# A minibinder against an archaeal aspartyl protease

A valine on a strand of the target, an archaeal aspartyl protease, lay at the centre of the site, with side chains from two helices of a 91-residue minibinder gathered around it. All structures here were generated by computation, and the effects on binding were predicted from those interfaces rather than measured.

Target sequence: MGITKVKILIKNPETGVSRDVELIVDTGSVFTWINKDTLVSIDIKPRRVRQFKTIDGRMVMRSVGLITIKYEDYEGDVEVVFGESSDAEVLGVTALETLGLDVDPVSGKLKYVGHLAL

Starting binder: SNYRRETKKEYYDDYVDDVIEEMDKSLRGGDDEGTLALLEFMLDDVIDVFRKEPEILDRLARILEKALKKTSNKEIRKMIREALKKVKKYQ

The two are predicted to dock like this:
Amino acid sequence: MGITKVKILIKNPETGVSRDVELIVDTGSVFTWINKDTLVSIDIKPRRVRQFKTIDGRMVMRSVGLITIKYEDYEGDVEVVFGESSDAEVLGVTALETLGLDVDPVSGKLKYVGHLAL
Amino acid sequence: SNYRRETKKEYYDDYVDDVIEEMDKSLRGGDDEGTLALLEFMLDDVIDVFRKEPEILDRLARILEKALKKTSNKEIRKMIREALKKVKKYQ
């Protein structure tokens, strides 16, 4: 089983401006991370700052904003982190939960599993 | 949920308030690591984002000047001075 990459439509929830991105599905990440230039290209505004701890234990600050994501017929709004060029671009757990999706490890695609209470 | 759409000014004010609050929290808690991370972020991103917004640059300068009075950490003081210099460059 290799890396799971998915094509996601991202939209500005205020204007509807959209573009496709390819993200690595990362169930080890709470948040979805997208390169800040990509987010700026569809006019996503940073709305908060948050602290994150990198794998090497270093503390960094990043902006977060709100974005609409769509995979096939599944659509929802999630927080997105404005990533620097050194940050991986990933689809995180909160996005999967919002859409009701999980990874199908055989096909390398996402499948609908519903919104189970946790 | 918000009934009214946010204006550009309301958005900018809310974001800058959040940056100021994070700086105040880290200074009050003696969190030098968090303070350095936020200053690095301001230097690398926030100040440039608002380079054409003089009212916001003034607010960032004021929180930086306040922070300079609240810390004796030499690395933090150095970064604050660098951030203030960058703000002045855009003013």

That valine, target Val49, met Tyr15, Asp18 and Glu22 from the binder's first helix and Phe41 from its second. Binder Glu33, Ala37 and Leu38 lay along target Met59, Val60 and Met61, and binder Tyr11 rested on target Lys45, Pro46 and Arg47. Salt bridges joined binder Glu6, Glu40 and Asp45 to target Arg47, Arg58 and Lys36, respectively. Each step altered the best design so far, the incumbent, and was judged against it.

1. D18M, E22S and L38M together lowered predicted affinity. Binder Asp18 had hydrogen-bonded to the backbone of target Val49, Glu22 had lain against target Val49 and Met61, and Leu38 against Met61. The variant could not be placed reliably on the target, so its contacts were unknown, and no single change could be blamed.

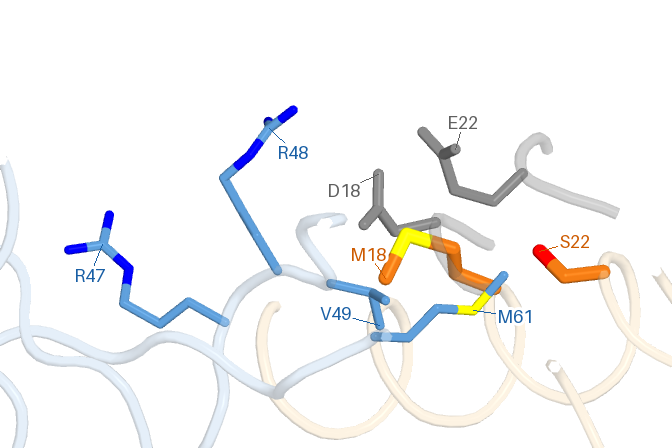
D18M and E22S are shown near target Arg47, Arg48, Val49 and Met61, with old side chains in gray, new ones in orange and target residues in blue. Here and below, any dashes link polar atoms that lie close in one sampled model; only those that persist from model to model count as bonds in the text.

2. D18N was favored by the calculation and entered the incumbent. Like the aspartate, the asparagine rested on target Arg48 and hydrogen-bonded to the backbone of target Val49, although binder Tyr11 lost its packing against target Arg47. The contacts did not explain the gain. Possibly a neutral amide, which can donate hydrogen bonds and sheds water more easily than a carboxylate, better suited the strand's backbone.

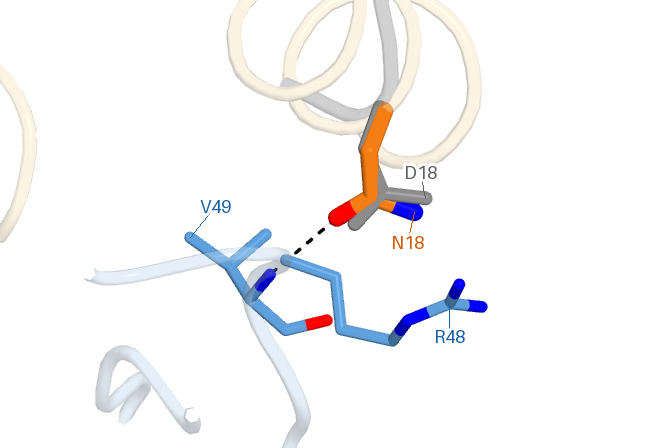
D18N is shown beside target Arg48 and Val49.

3. R5K left predicted affinity about the same and was not kept. Neither arginine nor lysine at this binder loop position held a lasting contact with the target, and the exchange preserved a long, positively charged side chain.

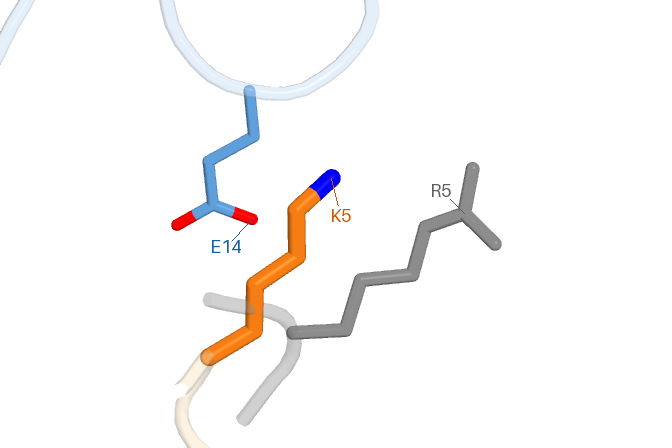
R5K is shown with target Glu14.

4. The calculation disfavored G34Q. Gly34, in the binder's second helix, had only grazed target Gln51 and Met59. Glutamine reached Met59 and packed against it, but the salt bridge between binder Glu6 and target Arg47 disappeared. The added bulk may have shifted the binder enough to cost more than the new contact supplied.

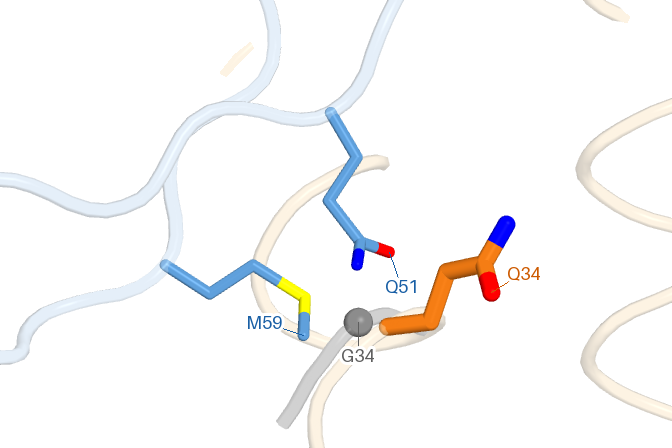
G34Q appears next to target Gln51 and Met59.

5. With Y15L, E33R and E40Q combined, predicted affinity was far lower. Binder Tyr15 had spanned target Pro46 through Val49 and hydrogen-bonded to target Ser63, while binder Glu33 had leaned on target Met59. Binder Glu40 no longer had a regular partner in the incumbent. No trustworthy arrangement of the new complex emerged, and the three effects could not be separated.

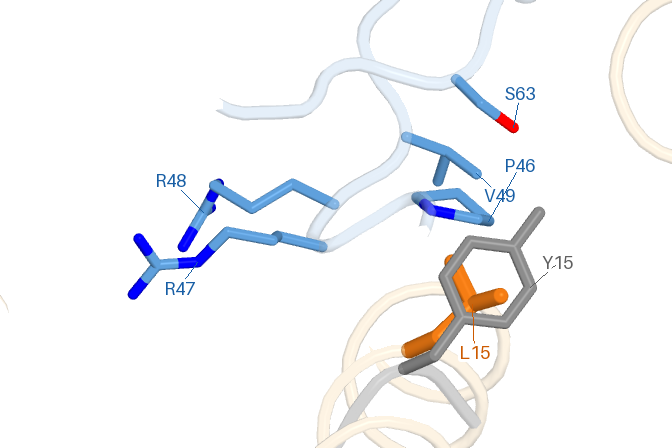
Y15L is shown among target Pro46, Arg47, Arg48, Val49 and Ser63.

6. V49Y raised predicted affinity and was carried forward. The binder's own Val49, in its second helix, had made no persistent contact, whereas the tyrosine reached target Pro46. Aromatic faces often pair well with proline rings, and this added packing probably accounted for the gain.

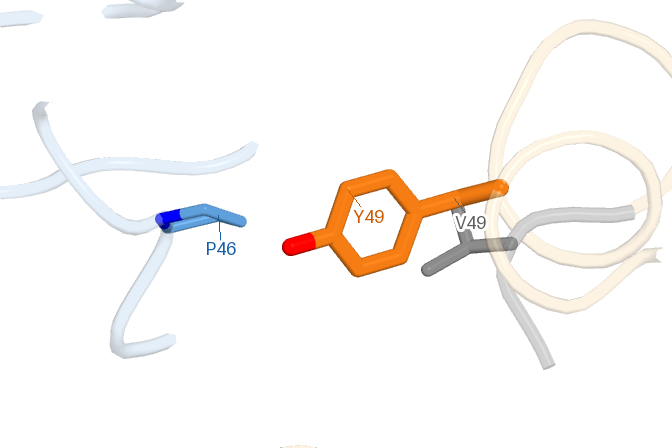
The binder change V49Y is shown with target Pro46.

7. Y15L, this time alone, was disfavored by the calculation. Leucine retained the contact with target Arg48 but gave up the packing on target Pro46, Arg47 and Val49, along with the hydrogen bond to Ser63. Hydrophobic character alone seemed insufficient here, since tyrosine offered both a broad ring to cover the strand and a hydroxyl to reach a polar partner.

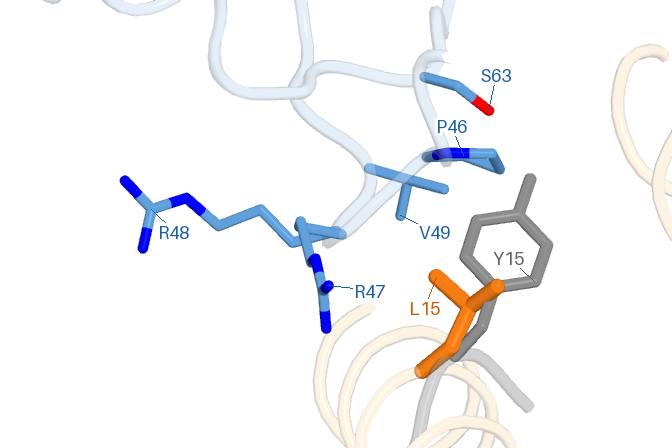
Y15L appears against target Pro46 through Val49 and Ser63.

8. E22F, A37Q and V87I gave a much lower predicted affinity. Binder Glu22 had rested on target Val49 and Met61, and binder Ala37 on target Met59 and Val60; Val87, in the binder's fourth helix, had no settled contact. Larger side chains at 22 and 37 might have crowded the strands, but the variant's placement was too uncertain to show this, and no change was tested alone.

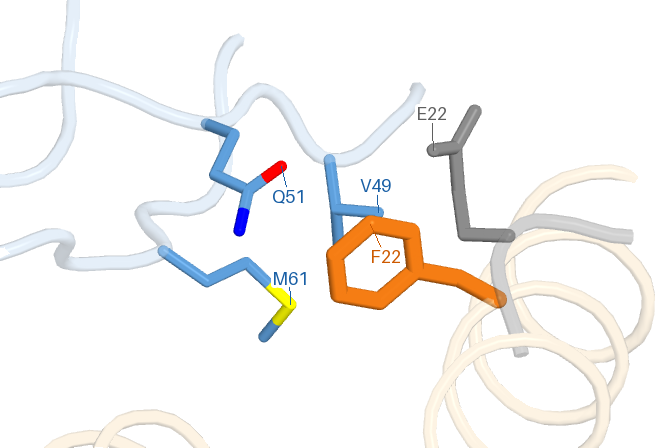
E22F is shown near target Val49, Gln51 and Met61.

9. Predicted affinity fell with Y49L, so the binder kept its tyrosine. Leucine only brushed target Pro46, on which the ring had packed. Elsewhere, binder Glu6 lost its salt bridge to target Arg47, and binder Glu22 came away from target Met61. Together with step 6, this suggested that the smaller aliphatic side chains lacked the reach or the flat face needed to engage the proline.

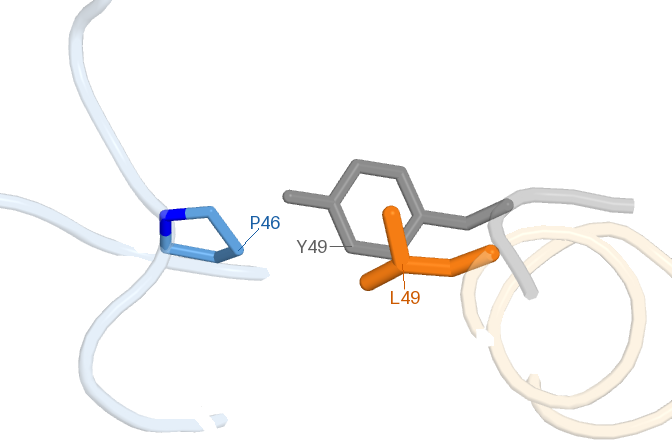
Y49L appears beside target Pro46.

10. E6A, A37L and L38Y were strongly disfavored as a set. They removed the binder carboxylate that had paired with target Arg47 and enlarged two side chains that had fitted against target Met59, Val60 and Met61. Either lost attraction or crowding could have contributed, but without a dependable model of the complex the cause remained open.

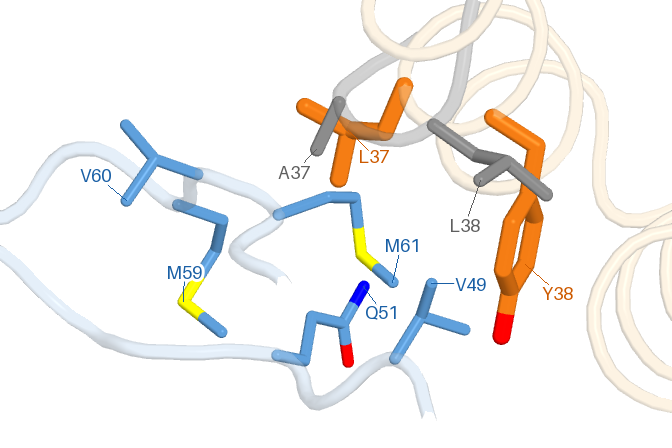
A37L and L38Y are shown with target Val49, Gln51, Met59, Val60 and Met61.

11. V19Y lowered predicted affinity. Val19, in the binder's first helix, had packed against target Val49, and tyrosine did so too, but binder Glu22 lost contact with target Met61. The larger ring found no additional partner and may have disturbed the fit of its neighbour along the helix.

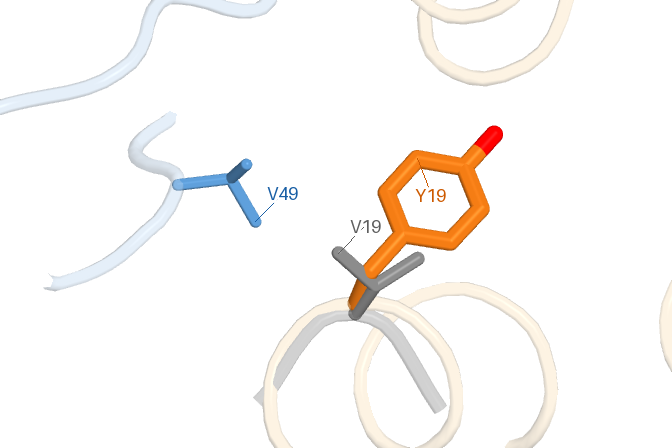
V19Y is shown against target Val49.

12. R5K, E6R and N18S were favored together, and all three passed into the incumbent. Binder Lys5 packed on target Glu14, where Arg5 had held no stable contact. Binder Arg6 gave up the glutamate's salt bridge and lay against target Arg47 despite their like charges, while its backbone hydrogen-bonded to Glu14. Binder Tyr11 also gained packing and a hydrogen bond with Glu14, and Ser18 preserved the asparagine's contacts with target Arg48 and Val49. The engagement of Glu14 plausibly helped, but no one change could be credited; R5K alone had been neutral in step 3.

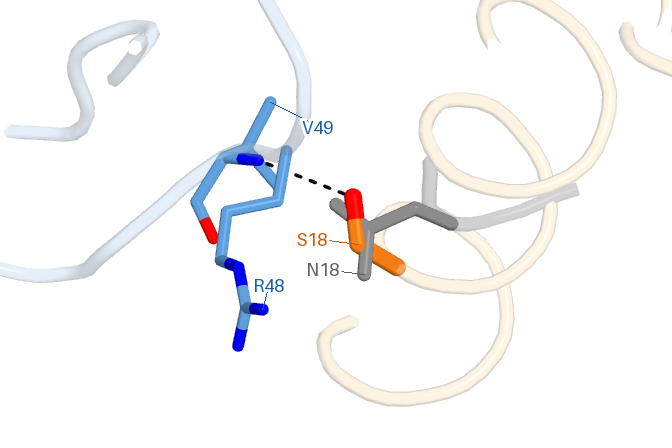
N18S appears with target Arg48 and Val49.

13. The calculation was essentially indifferent to D45N, and the incumbent stood. Binder Asp45 had formed a salt bridge with target Lys36 while sitting near the negative charge of target Glu84. Asparagine made only glancing contact with these residues and target Ser63. Removing an attraction and a repulsion together may have left the balance unchanged.

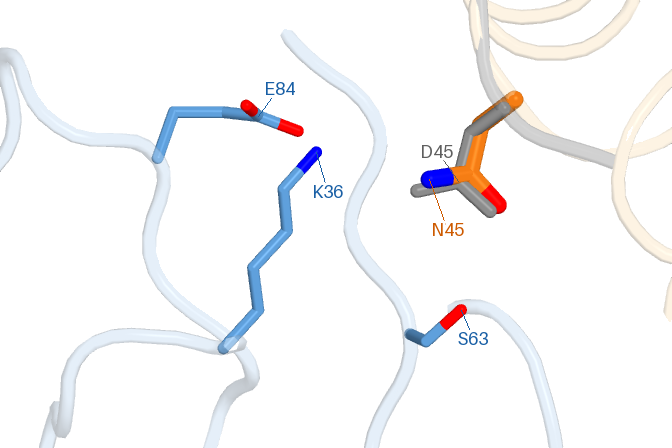
D45N is shown among target Lys36, Ser63 and Glu84.

14. S18E made predicted affinity far lower. Glutamate still lay against target Arg48 but lost the hydrogen bond to the backbone of target Val49, and binder Arg6 lost its backbone bond to target Glu14. Aspartate, asparagine and serine had all kept the Val49 bond, so glutamate was probably too long for that geometry, whatever attraction the nearby arginine offered.

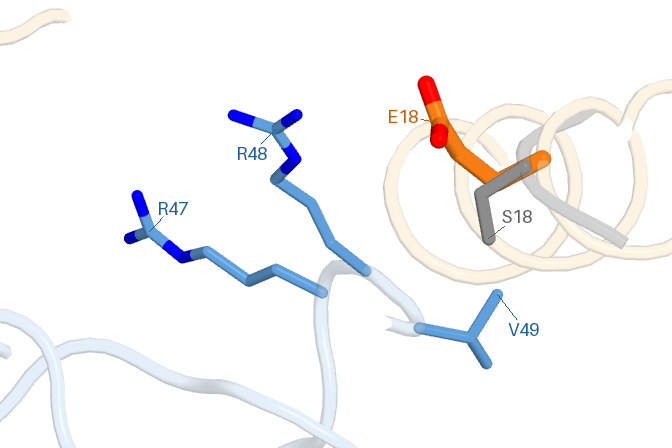
S18E is shown alongside target Arg47, Arg48 and Val49.

15. L38P was heavily disfavored by the calculation. Proline kept the leucine's contact with target Met61 and added one with target Gln51, to which binder Glu22 now hydrogen-bonded. However, binder Glu33 left target Met59, and the bond from binder Arg6 to target Glu14 was lost. Proline lacks the backbone amide hydrogen that a helix relies on, so strain in the second helix probably outweighed the added contacts.

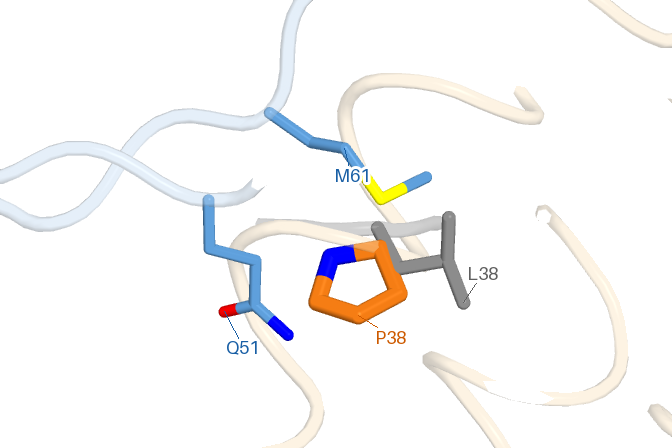
L38P appears near target Gln51 and Met61.

16. After E75S, predicted affinity was much as before, and the change was not retained. This position lay in the binder's fourth helix, away from the interface, and neither glutamate nor serine engaged the target.

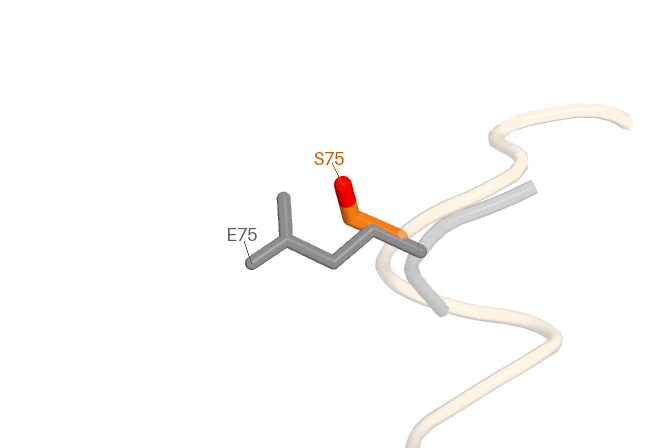
E75S is shown with no target residue close enough to be drawn.

17. The calculation strongly disfavored D14W. Binder Asp14 had merely skimmed target Arg47. Tryptophan packed against target Val40, Ile44, Pro46 and Phe82 and hydrogen-bonded to target Asp43, but the binder now sat differently on the target. The indole's contacts apparently came at the expense of a better overall arrangement.

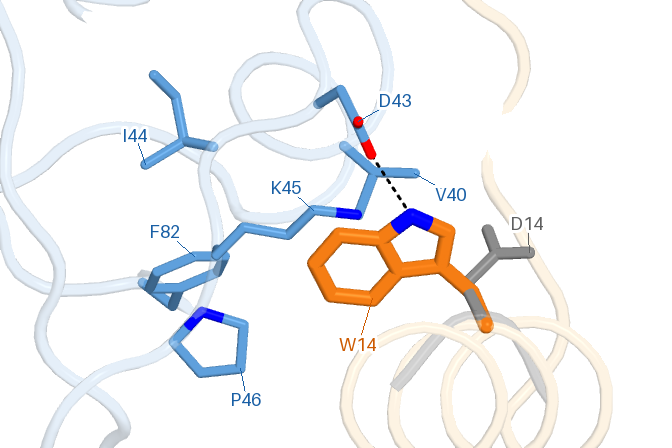
D14W is shown with target Val40, Asp43, Ile44, Pro46 and Phe82, the old binder being laid onto the new pose.

18. Predicted affinity dropped sharply with V19A. Alanine scarcely reached target Val49, against which the binder's valine had packed. Binder Glu22 also lost its packing on Val49, and binder Ala37 on target Val60; a new salt bridge from binder Glu21 to target Arg48 did not compensate. With tyrosine also disfavored, the position appeared to need a side chain of intermediate size.

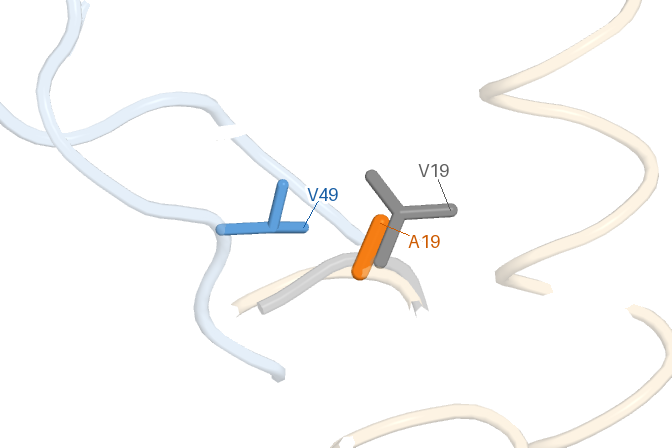
V19A appears beside target Val49.

19. F41I was disfavored by the calculation. Binder Phe41 had bridged target Val49 and the stretch from Met61 to Ser63. Isoleucine held only Met61 and Arg62, although binder Tyr15 gained packing on Ser63. The shorter, branched side chain seemed unable to span both strands as the ring had.

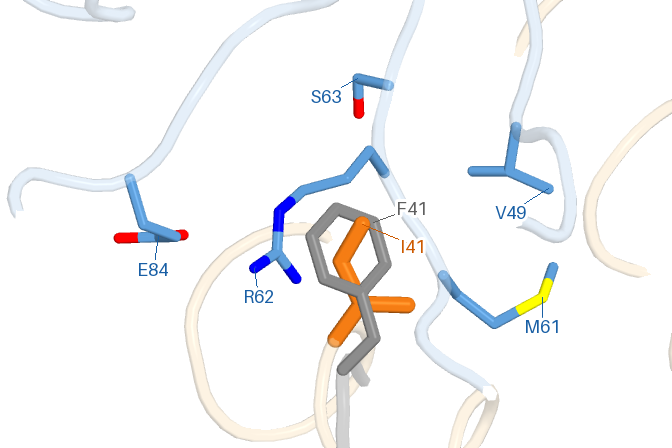
F41I is shown with target Val49, Met61, Arg62, Ser63 and Glu84.

The best design overall was the incumbent from step 12, with a predicted affinity far higher than that of the starting binder. It differed from the start by R5K, E6R, D18S and V49Y, and its interface was modelled with confidence.

Final binder: SNYRKRTKKEYYDDYVDSVIEEMDKSLRGGDDEGTLALLEFMLDDVIDYFRKEPEILDRLARILEKALKKTSNKEIRKMIREALKKVKKYQ

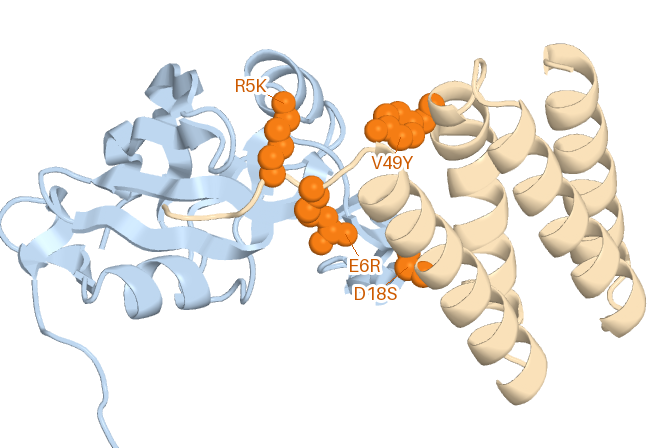
The whole final complex is shown with the target in pale blue, the binder in pale orange and the side chains that differ from the start as orange spheres.

The predictions favored a binder that fitted closely around target Val49 and the neighbouring strand. Aromatic side chains carried much of the interface: binder Tyr15 across target Pro46 to Val49, with a hydrogen bond to Ser63; binder Phe41 between the strands; and binder Tyr49 on target Pro46. An aliphatic replacement was disfavored at each. Binder position 19 did best with valine, and position 18 with a short, neutral, polar residue, asparagine or serine, that kept the hydrogen bond to the backbone of target Val49.

Around this core, the favored design laid Glu22, Glu33, Ala37 and Leu38 along target Met59 to Met61. It also engaged target Glu14 through Lys5, Arg6 and Tyr11, although the loop changes were favored only in combination with N18S. Binder positions 45 and 75 tolerated the neutral replacements tried. The predictions argued against glutamate at binder position 18, a much smaller or larger residue at 19, glutamine in place of Gly34, proline in the helix at 38, and tryptophan at 14. Several of those variants made new contacts, but the calculation preferred designs that extended the interface while preserving the central fit.